# Shaping an antibody against an mRNA interferase

The surface this antibody covers on its target, an mRNA interferase, spans strands, helices and loops, mixing aromatic and aliphatic side chains with polar and charged ones.

Target sequence: MVIRRGQIWWVDFADRGGSEPGYRHPALVLQRDEVNASRIATVVVCVLTSNRALARAPGNTLLPRRATRLARDCVANASQLATVNKDDLDQLIATLPRDLLAKVSRGVGWFLQLES

Starting antibody Fv: VH: QVQLVQSGAEVKKPGSSVKVSCKASGGDIEDLTLGWVRQAPGQGLEWVGSVDPSMGIINYARKFQGRVTITADKSSNIAYMELTSLRFEDTAVYYCARIVLSISPENPFDESEIMAVWGQGTTVTVSS VL: QSALTQPPSASGSPGQSVTISCTGTYNGFLNLNGVSWYQQHAGKVPKLMIFEVSKRPSGVPDRFSGSKSGNTASLTVSGLQAEDEADYYCSSSRLLFHVFVFGGGTKLTVL

Backbone model:
């Protein structure tokens, strides 16, 4: 299993650590590949949602369904960044095109007040 | 405009299964996020699980994991909740409800999900 | 039990105000800024009364109000009427996961 920045995965979001089942949700990998390839146990992801109204929130990016292979357009929600274990990435859905990944990255950068 | 109409009451034996239906009208089921909530006699509301058919997101309360299956059928406009290995304590009214996102017009980061539209409920009685 | 704690009962006389509390335990997904309140009369389906702590859906009387202080949300029913006798549930969710929690419920009695 190779985890790369820009991949969209089904992620098991546990509400506490351990072996108990979590809540399954699609998310976009934002962590850089040099770190993904390391021994670090964790990966930083951005939650995706079908609620198109959230596209109007500052920092959020509308993702066309063709780019995500999901049944509907979705939104990368910059306010819902999460650190998960690499083992919580269950199933690869798609890889986001570079232009859309750059747009998400700029929106998240704005949300976090990072220099652009 | 969306209305939810559920299947009729069911009497089941312990160890069997029940499949409750929730038919949507005034909207396509594929565009709806639905939650399932139950209420045992004299007890409170308890979330069972939810489905967003368009995203393929399905989540279950931990207590029901392994016994519940929630599905949505686009062609019939019906969602289903199936509960297996029934026990006496599964006796309850089972509701489906439409989940909607509420966002403050004053602050787009003030967000919540609510159960805005409820089905009429389906009584499931588990009796030997 | 539930991550949202309500008193099991509350009561008041007609015309008085009654406040029902909903206290959460922090566990990383509970959002009291998004607390909703549902009313349920005996034998009826639940009805949304308050959402986003303090907002009323159309058709809900303004004598129903909501507030929050710290980790406690409150539903206040002023000008109490006989028809307000019902069970009241607070609820919260993990945003966009469609995961919900309900409080244990409060039976409101009008004396």
């Amino acid at each position: 299993m190779v985890i790369r920045r820009g991949q969209i995965w089904w992620v098991d979001f546990a509400d506490r650590g351990g072996s108990e089942p979590g809540y399954r949700h699609p998310a976009l990998v934002l962590q850089r590949d040099e770190v993904n390839a390391s021994r670090i146990a964790t990966v930083v992801v951005c939650v995706l949602t079908s609620n198109r109204a959230l596209a109007r929130a500052p920092g959020n990016t509308l993702l066309p369904r063709r780019a995500t292979r999901l049944a509907r357009d979705c939104v990368a929600n910059a306010s819902q960044l999460a650190t998960v274990n690499k083992d919580d990435l269950d199933q690869l859905i798609a890889t986001l095109p570079r232009d859309l990944l750059a747009k998400v990255s700029r929106g998240v950068g704005w949300f976090l007040q990072l220099e652009s | 405009q969306v209305q939810l109409v559920q299947s009729g009451a069911e009497v089941k034996k312990p160890g069997s299964s029940v499949k409750v239906s929730c038919k949507a009208s005034g909207g396509d089921i594929e565009d709806l996020t639905l939650g399932w909530v139950r209420q045992a006699p004299g007890q409170g509301l308890e979330w069972v699980g939810s489905v967003d058919p368009s995203m393929g997101i399905i989540n279950y309360a931990r207590k029901f994991q392994g016994r519940v299956t929630i599905t949505a059928d686009k062609s019939s406009n019906i969602a289903y909740m199936e509960l297996t290995s029934l026990r006496f304590e599964d006796t309850a009214v089972y509701y489906c409800a439409r989940i909607v996102l509420s966002i403050s017009p004053e602050n787009p980061f003030d967000e919540s999900e609510i159960m805005a539209v409820w089905g009429q409920g389906t009584t499931v009685t588990v009796s030997s | 039990q539930s991550a949202l704690t309500q008193p099991p009962s509350a009561s008041g006389s007609p015309g008085q105000s009654v406040t029902i509390s909903c206290t959460g335990t922090y566990n990383g997904f509970l959002n009291l800024n998004g607390v909703s309140w549902y009313q349920q009369h005996a034998g009826k389906v639940p009805k949304l009364m308050i959402f986003e702590v303090s907002k009323r859906p159309s058709g809900v009387p303004d004598r129903f109000s909501g507030s929050k202080s710290g980790n406690t949300a409150s539903l206040t029913v002023s000008g109490l009427q006989a028809e307000d006798e019902a069970d009241y549930y607070c609820s919260s969710s993990r945003l966009l996961f469609h995961v919900f929690v309900f409080g244990g419920g409060t039976k409101l009695t009008v004396l």

Numbering is sequential along each chain. Binder residues carry VH or VL, and all others belong to the target. However plausible they look, the structures and binding effects here are computed, not measured. Each design is compared with the reference, the best design so far.

## 1. Lysine in place of VH Asp52

VH Asp52, in CDR-H2, hydrogen-bonds to the target's Ser50. What does reversing its charge do?

It is predicted to diminish binding greatly, and no reliable complex emerges. Lysine cannot accept that hydrogen bond and may be repelled by nearby Arg72.

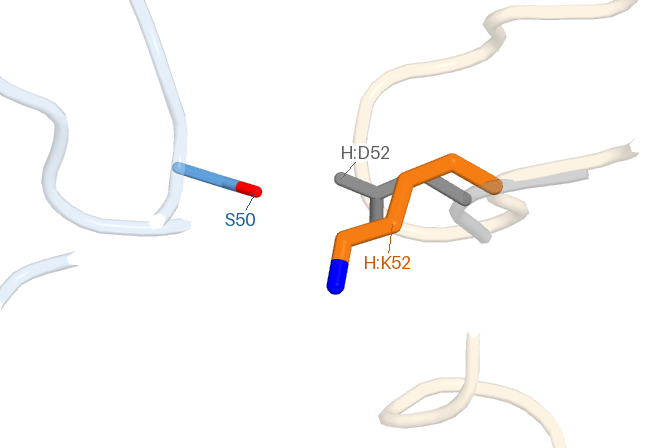
Lysine (orange) in place of VH Asp52 (gray), with the target's Ser50 (blue). In every panel, a dashed line is a polar contact in that particular model; the text goes by what most predictions agree on, which may be fewer bonds.

## 2. Phenylalanine in place of VH Ile57

VH Ile57, also in CDR-H2, rests against Trp10, His25 and Pro26. Would an aromatic ring suit these neighbors?

The design ranks far lower, and its placement is uncertain. The patch may fit a compact, branched side chain too closely to admit a ring.

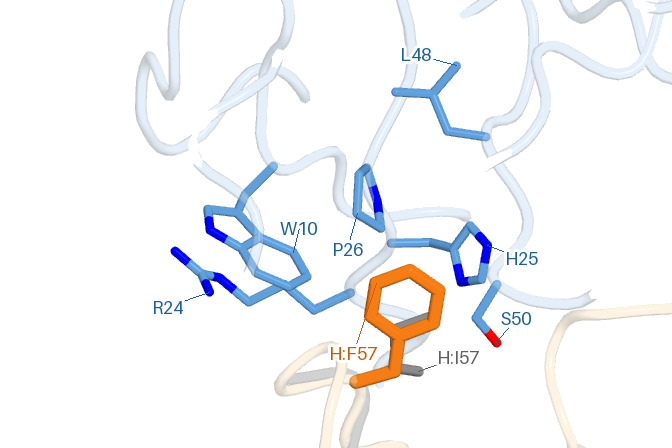
Phenylalanine in place of VH Ile57, with target residues including Trp10, His25 and Pro26.

## 3. Threonine in place of VL Phe97

In CDR-L3, VL Phe97 lies among Phe13, Tyr23, His25 and Val47. How does a small polar residue fare there?

The predicted loss is large, with no dependable model of the contacts. Threonine probably leaves much of this largely aromatic patch uncovered.

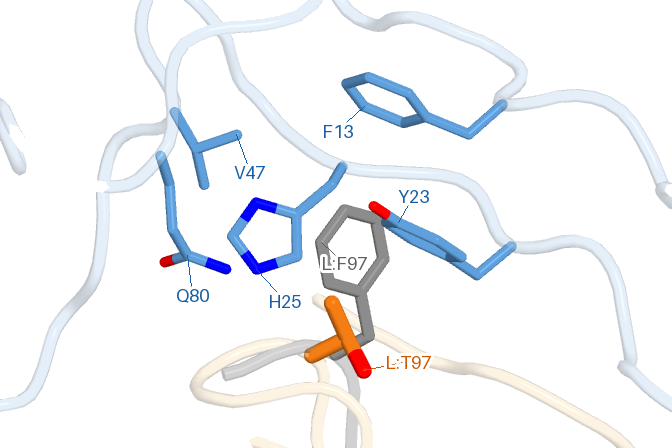
Threonine in place of VL Phe97, with Phe13, Tyr23, His25, Val47 and Gln80.

## 4. Phenylalanine in place of VL Val99

Further along CDR-L3, VL Val99 touches Tyr23. What happens when ring meets ring?

This design ranks lower and cannot be positioned with confidence. VH Trp47 and VH Asn59 also contact Tyr23, so room may be short.

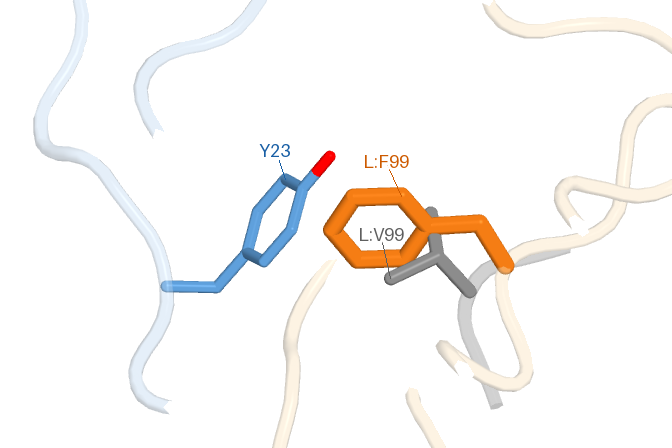
Phenylalanine in place of VL Val99, beside Tyr23.

## 5. Leucine in place of VH Ser54

VH Ser54, in CDR-H2, sits against Arg72 in a target loop. Does a hydrophobic residue belong beside an arginine?

Leucine is predicted to boost binding, and this design becomes the reference. It contacts both Ala71 and Arg72, plausibly exploiting the nonpolar stem of the arginine. Arg72 also gains a backbone hydrogen bond with VH Glu30, a salt bridge with VH Asp52 and contact with VH Met55, which leaves Thr49.

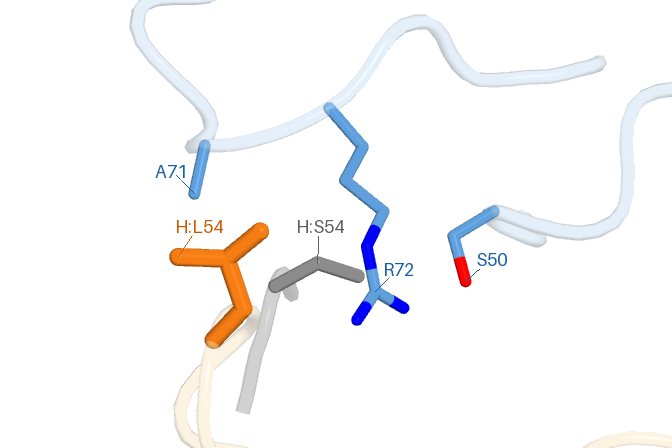
Leucine in place of VH Ser54, with Ser50, Ala71 and Arg72.

## 6. Aspartate in place of VH Glu30

VH Glu30, in CDR-H1, hydrogen-bonds to Arg72 through its backbone. Does shortening the side chain matter?

Predicted binding holds about steady, and the reference stays. The bond persists, as one might expect of a main-chain contact.

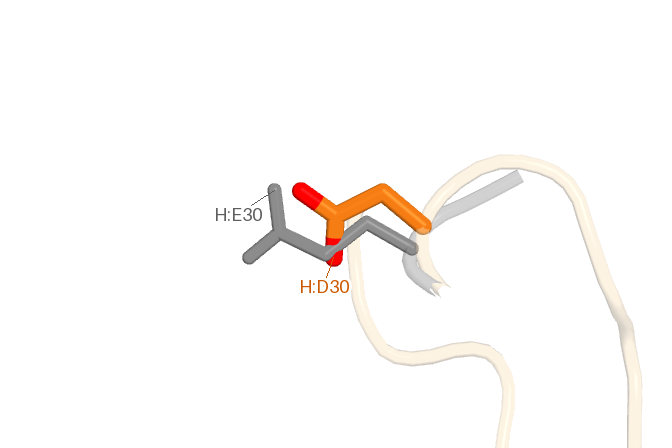
Aspartate in place of VH Glu30, with no target residue near enough to draw.

## 7. Serine in place of VH Leu54, isoleucine in place of VL Leu96

VH Leu54 touches Ala71 and Arg72, while VL Leu96, in CDR-L3, meets the target's Thr49, Leu54 and Gln80. What comes of restoring serine at the first site and moving the branch point at the second?

A large predicted loss follows, without a trustworthy structure. The reversion presumably surrenders the earlier gain. Because the drop exceeds that gain, isoleucine probably costs something too, perhaps by branching too near the backbone.

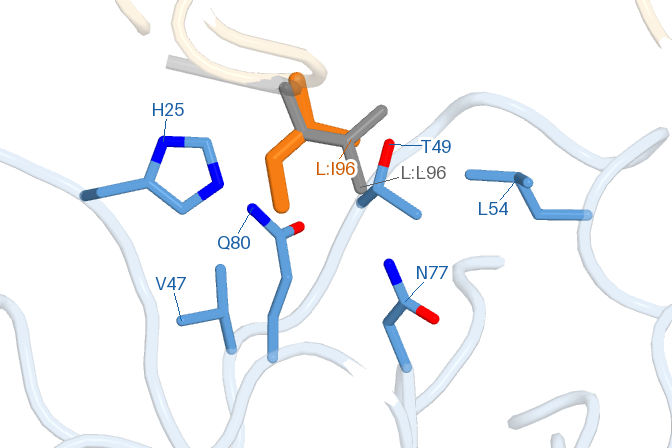
Isoleucine in place of VL Leu96, with target residues including Thr49, Leu54 and Gln80.

## 8. Tryptophan in place of VH Leu54

VH Leu54 covers Ala71 and Arg72. How would a broader hydrophobic surface compare?

It ranks far lower, and the binding geometry is unresolved. The site seems to have room for more than serine, but not for a rigid double ring.

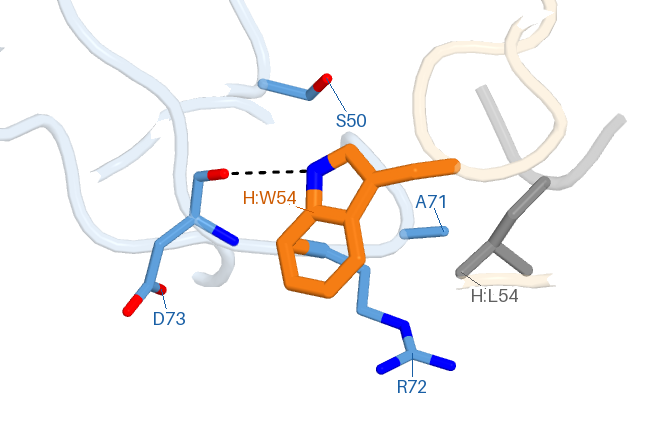
Tryptophan in place of VH Leu54, with Ser50, Ala71, Arg72 and Asp73.

## 9. Tyrosine in place of VL Phe29

VL Phe29, in CDR-L1, only grazes Ala14 and Asp15. Will an added hydroxyl register?

The design ranks about level and is not kept. Tyrosine just brushes Asp15, probably too peripheral a contact to matter. Elsewhere, VH Arg62 gains a salt bridge to Asp15 and VH Phe109 loses contact with Trp110.

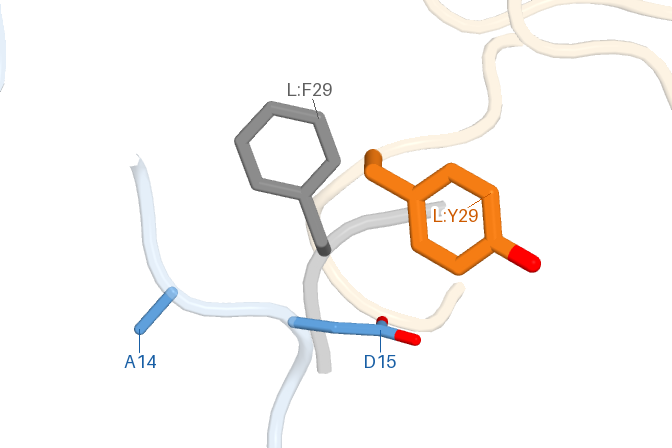
Tyrosine in place of VL Phe29, with Ala14 and Asp15.

## 10. Tyrosine in place of VH Glu30

VH Glu30 has its backbone bond to Arg72. What if its acid becomes an aromatic ring?

Little change is predicted, so glutamate stays. The backbone bond survives, apparently indifferent to the lost charge. Again VH Arg62 pairs with Asp15 and VH Phe109 leaves Trp110.

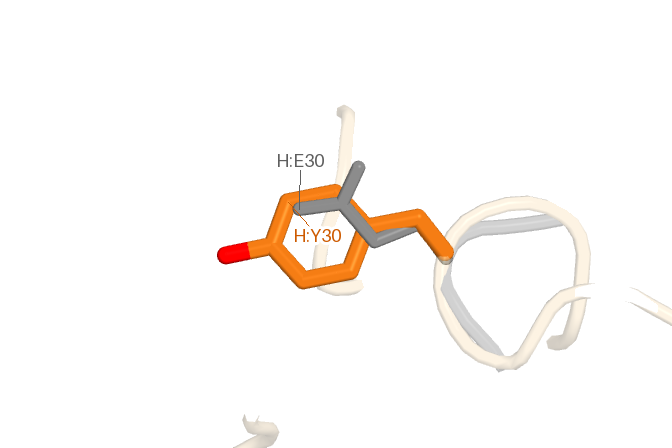
Tyrosine in place of VH Glu30, with no target residue close enough to show.

## 11. Valine in place of both VH Leu54 and VL Leu96

The VH leucine contacts Ala71 and Arg72, and the VL leucine the target's Thr49, Leu54 and Gln80. Can smaller hydrophobic residues do these jobs?

Together they are predicted to diminish binding, and the contacts cannot be read reliably. Valine may lack the reach, though neither substitution can be blamed separately.

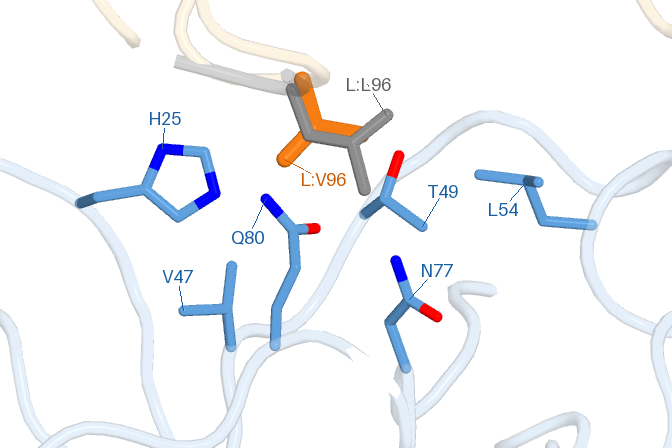
Valine in place of VL Leu96, with target residues including Thr49, Leu54 and Gln80.

## 12. Tyrosine in place of VH Glu111

VH Glu111, in CDR-H3, leans on the target's helical Leu54. What does trading acid for ring do here?

It brings a large predicted gain and a new reference. Tyrosine keeps that contact and hydrogen-bonds to Asn77 and Ser79. Its ring likely suits leucine better than a charged group does, while carrying a hydroxyl to polar partners. The backbone of VH Ser104 also bonds to Arg56, while VH Phe109 parts from Trp110.

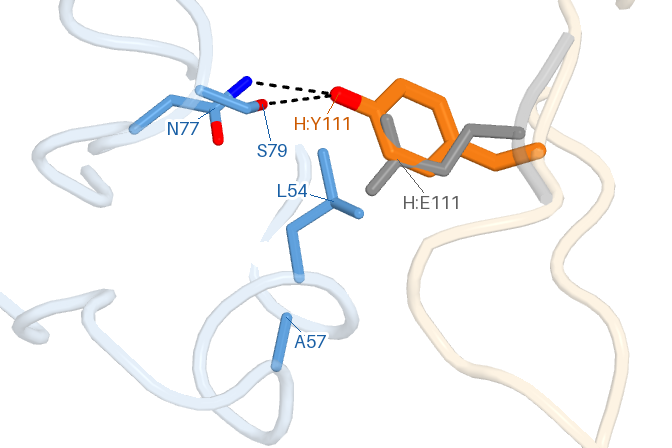
Tyrosine in place of VH Glu111, with the target's Leu54, Ala57, Asn77 and Ser79.

## 13. Glutamate in place of VH Asp52, aspartate in place of VH Gly56

In the current reference, VH Asp52 only skims Ser50 and Arg72, and VH Gly56 hardly reaches Trp10. How does CDR-H2 fare with one acid lengthened and another added?

The design ranks higher, and both substitutions pass into the reference. VH Glu52 hydrogen-bonds to Ser50, VH Asp56 remains at the fringe of Trp10, and VH Phe109 regains Trp110. Glutamate's longer reach is a plausible explanation, but the credit cannot be divided.

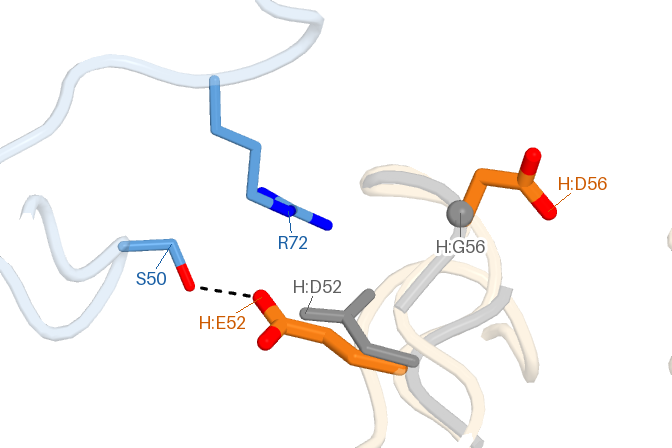
Glutamate in place of VH Asp52 and aspartate in place of VH Gly56, with Ser50 and Arg72.

## 14. Aspartate in place of VH Glu30

VH Glu30 still bonds to Arg72 through its backbone. Does the shorter acid behave differently in this new setting?

Predicted binding is again essentially unchanged, and the reference stands. The same bond remains, suggesting that side-chain length matters little.

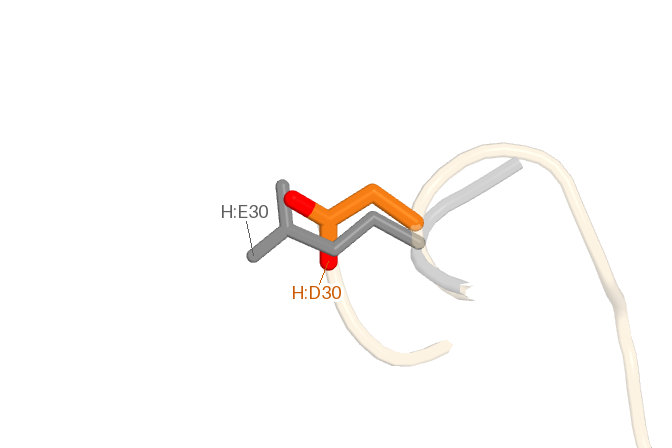
Aspartate in place of VH Glu30, with no target residue within drawing range.

## 15. Leucine in place of VH Ile103

VH Ile103, in CDR-H3, lies against the target's helical Ala53 and Leu54. Does this site distinguish between isomers?

The two rank about equally, and isoleucine stays. Leucine touches the same residues, while VH Pro108 picks up Pro58. This surface appears to accept either shape.

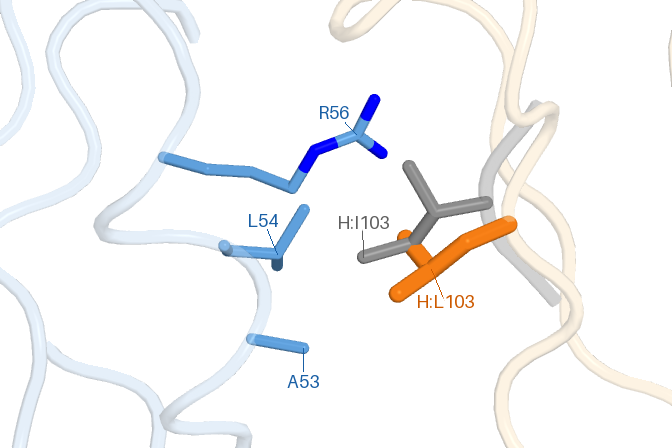
Leucine in place of VH Ile103, with the target's Ala53, Leu54 and Arg56.

## 16. Glutamine in place of VH Glu30

What happens when VH Glu30, backbone-bonded to Arg72, keeps its size but loses its charge?

No appreciable change is predicted, and glutamate is retained. Glutamine makes only glancing contact with Arg72, so even the backbone bond may contribute little.

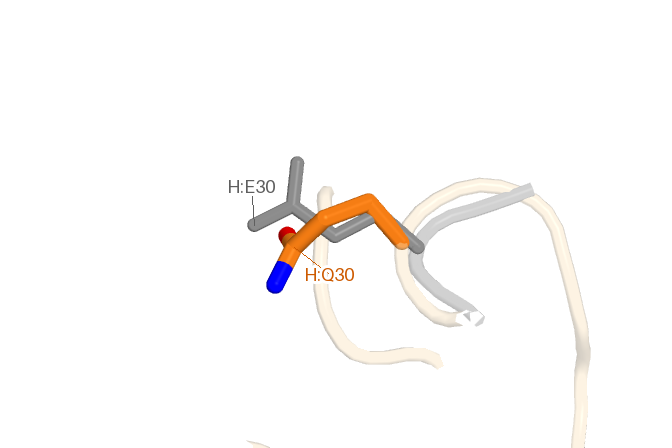
Glutamine in place of VH Glu30, with no target residue near enough to appear.

## What this target wants from a binder

Design 13 is the best overall, ranking far higher than the start with a confidently modelled interface. It carries VH Glu52, VH Leu54, VH Asp56 and VH Tyr111, with VL unchanged.

Final sequence: VH: QVQLVQSGAEVKKPGSSVKVSCKASGGDIEDLTLGWVRQAPGQGLEWVGSVEPLMDIINYARKFQGRVTITADKSSNIAYMELTSLRFEDTAVYYCARIVLSISPENPFDYSEIMAVWGQGTTVTVSS VL: QSALTQPPSASGSPGQSVTISCTGTYNGFLNLNGVSWYQQHAGKVPKLMIFEVSKRPSGVPDRFSGSKSGNTASLTVSGLQAEDEADYYCSSSRLLFHVFVFGGGTKLTVL

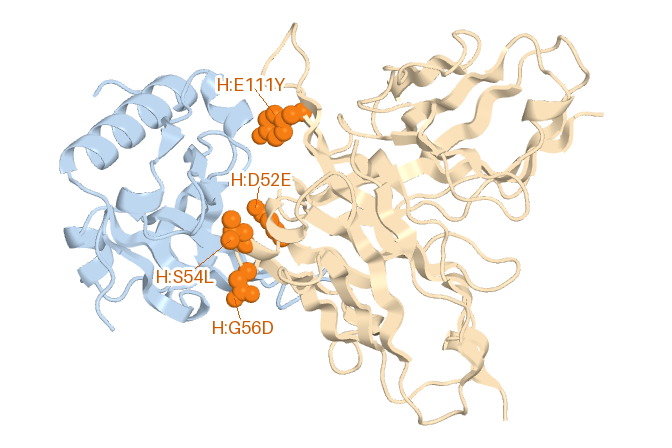
The final complex, with the target pale blue, the binder pale orange and side chains that differ from the start as orange spheres.

Around Ser50 and Arg72, the predictions favor an acid at VH 52 and a medium-sized hydrophobic residue, leucine, at VH 54. Glutamate at VH 52 is supported only together with VH Asp56. Beside the target's Leu54, they strongly favor VH Tyr111, which combines packing with hydrogen bonds.

Across the target's strands, they favor keeping aromatic VL Phe97 and aliphatic VH Ile57, VL Leu96 and VL Val99. The VH Asp31 salt bridge to Arg72 and the packing of VH Met55, VH Leu101 and VH Phe109 also support the modelled interface, though none was varied. VH 30, VH 103 and VL 29 tolerate the substitutions tried without benefiting.

The predictions argue against lysine at VH 52, bulky rings at VH 54, VH 57 or VL 99, a small polar residue at VL 97 and, less certainly, branching near the backbone at VL 96.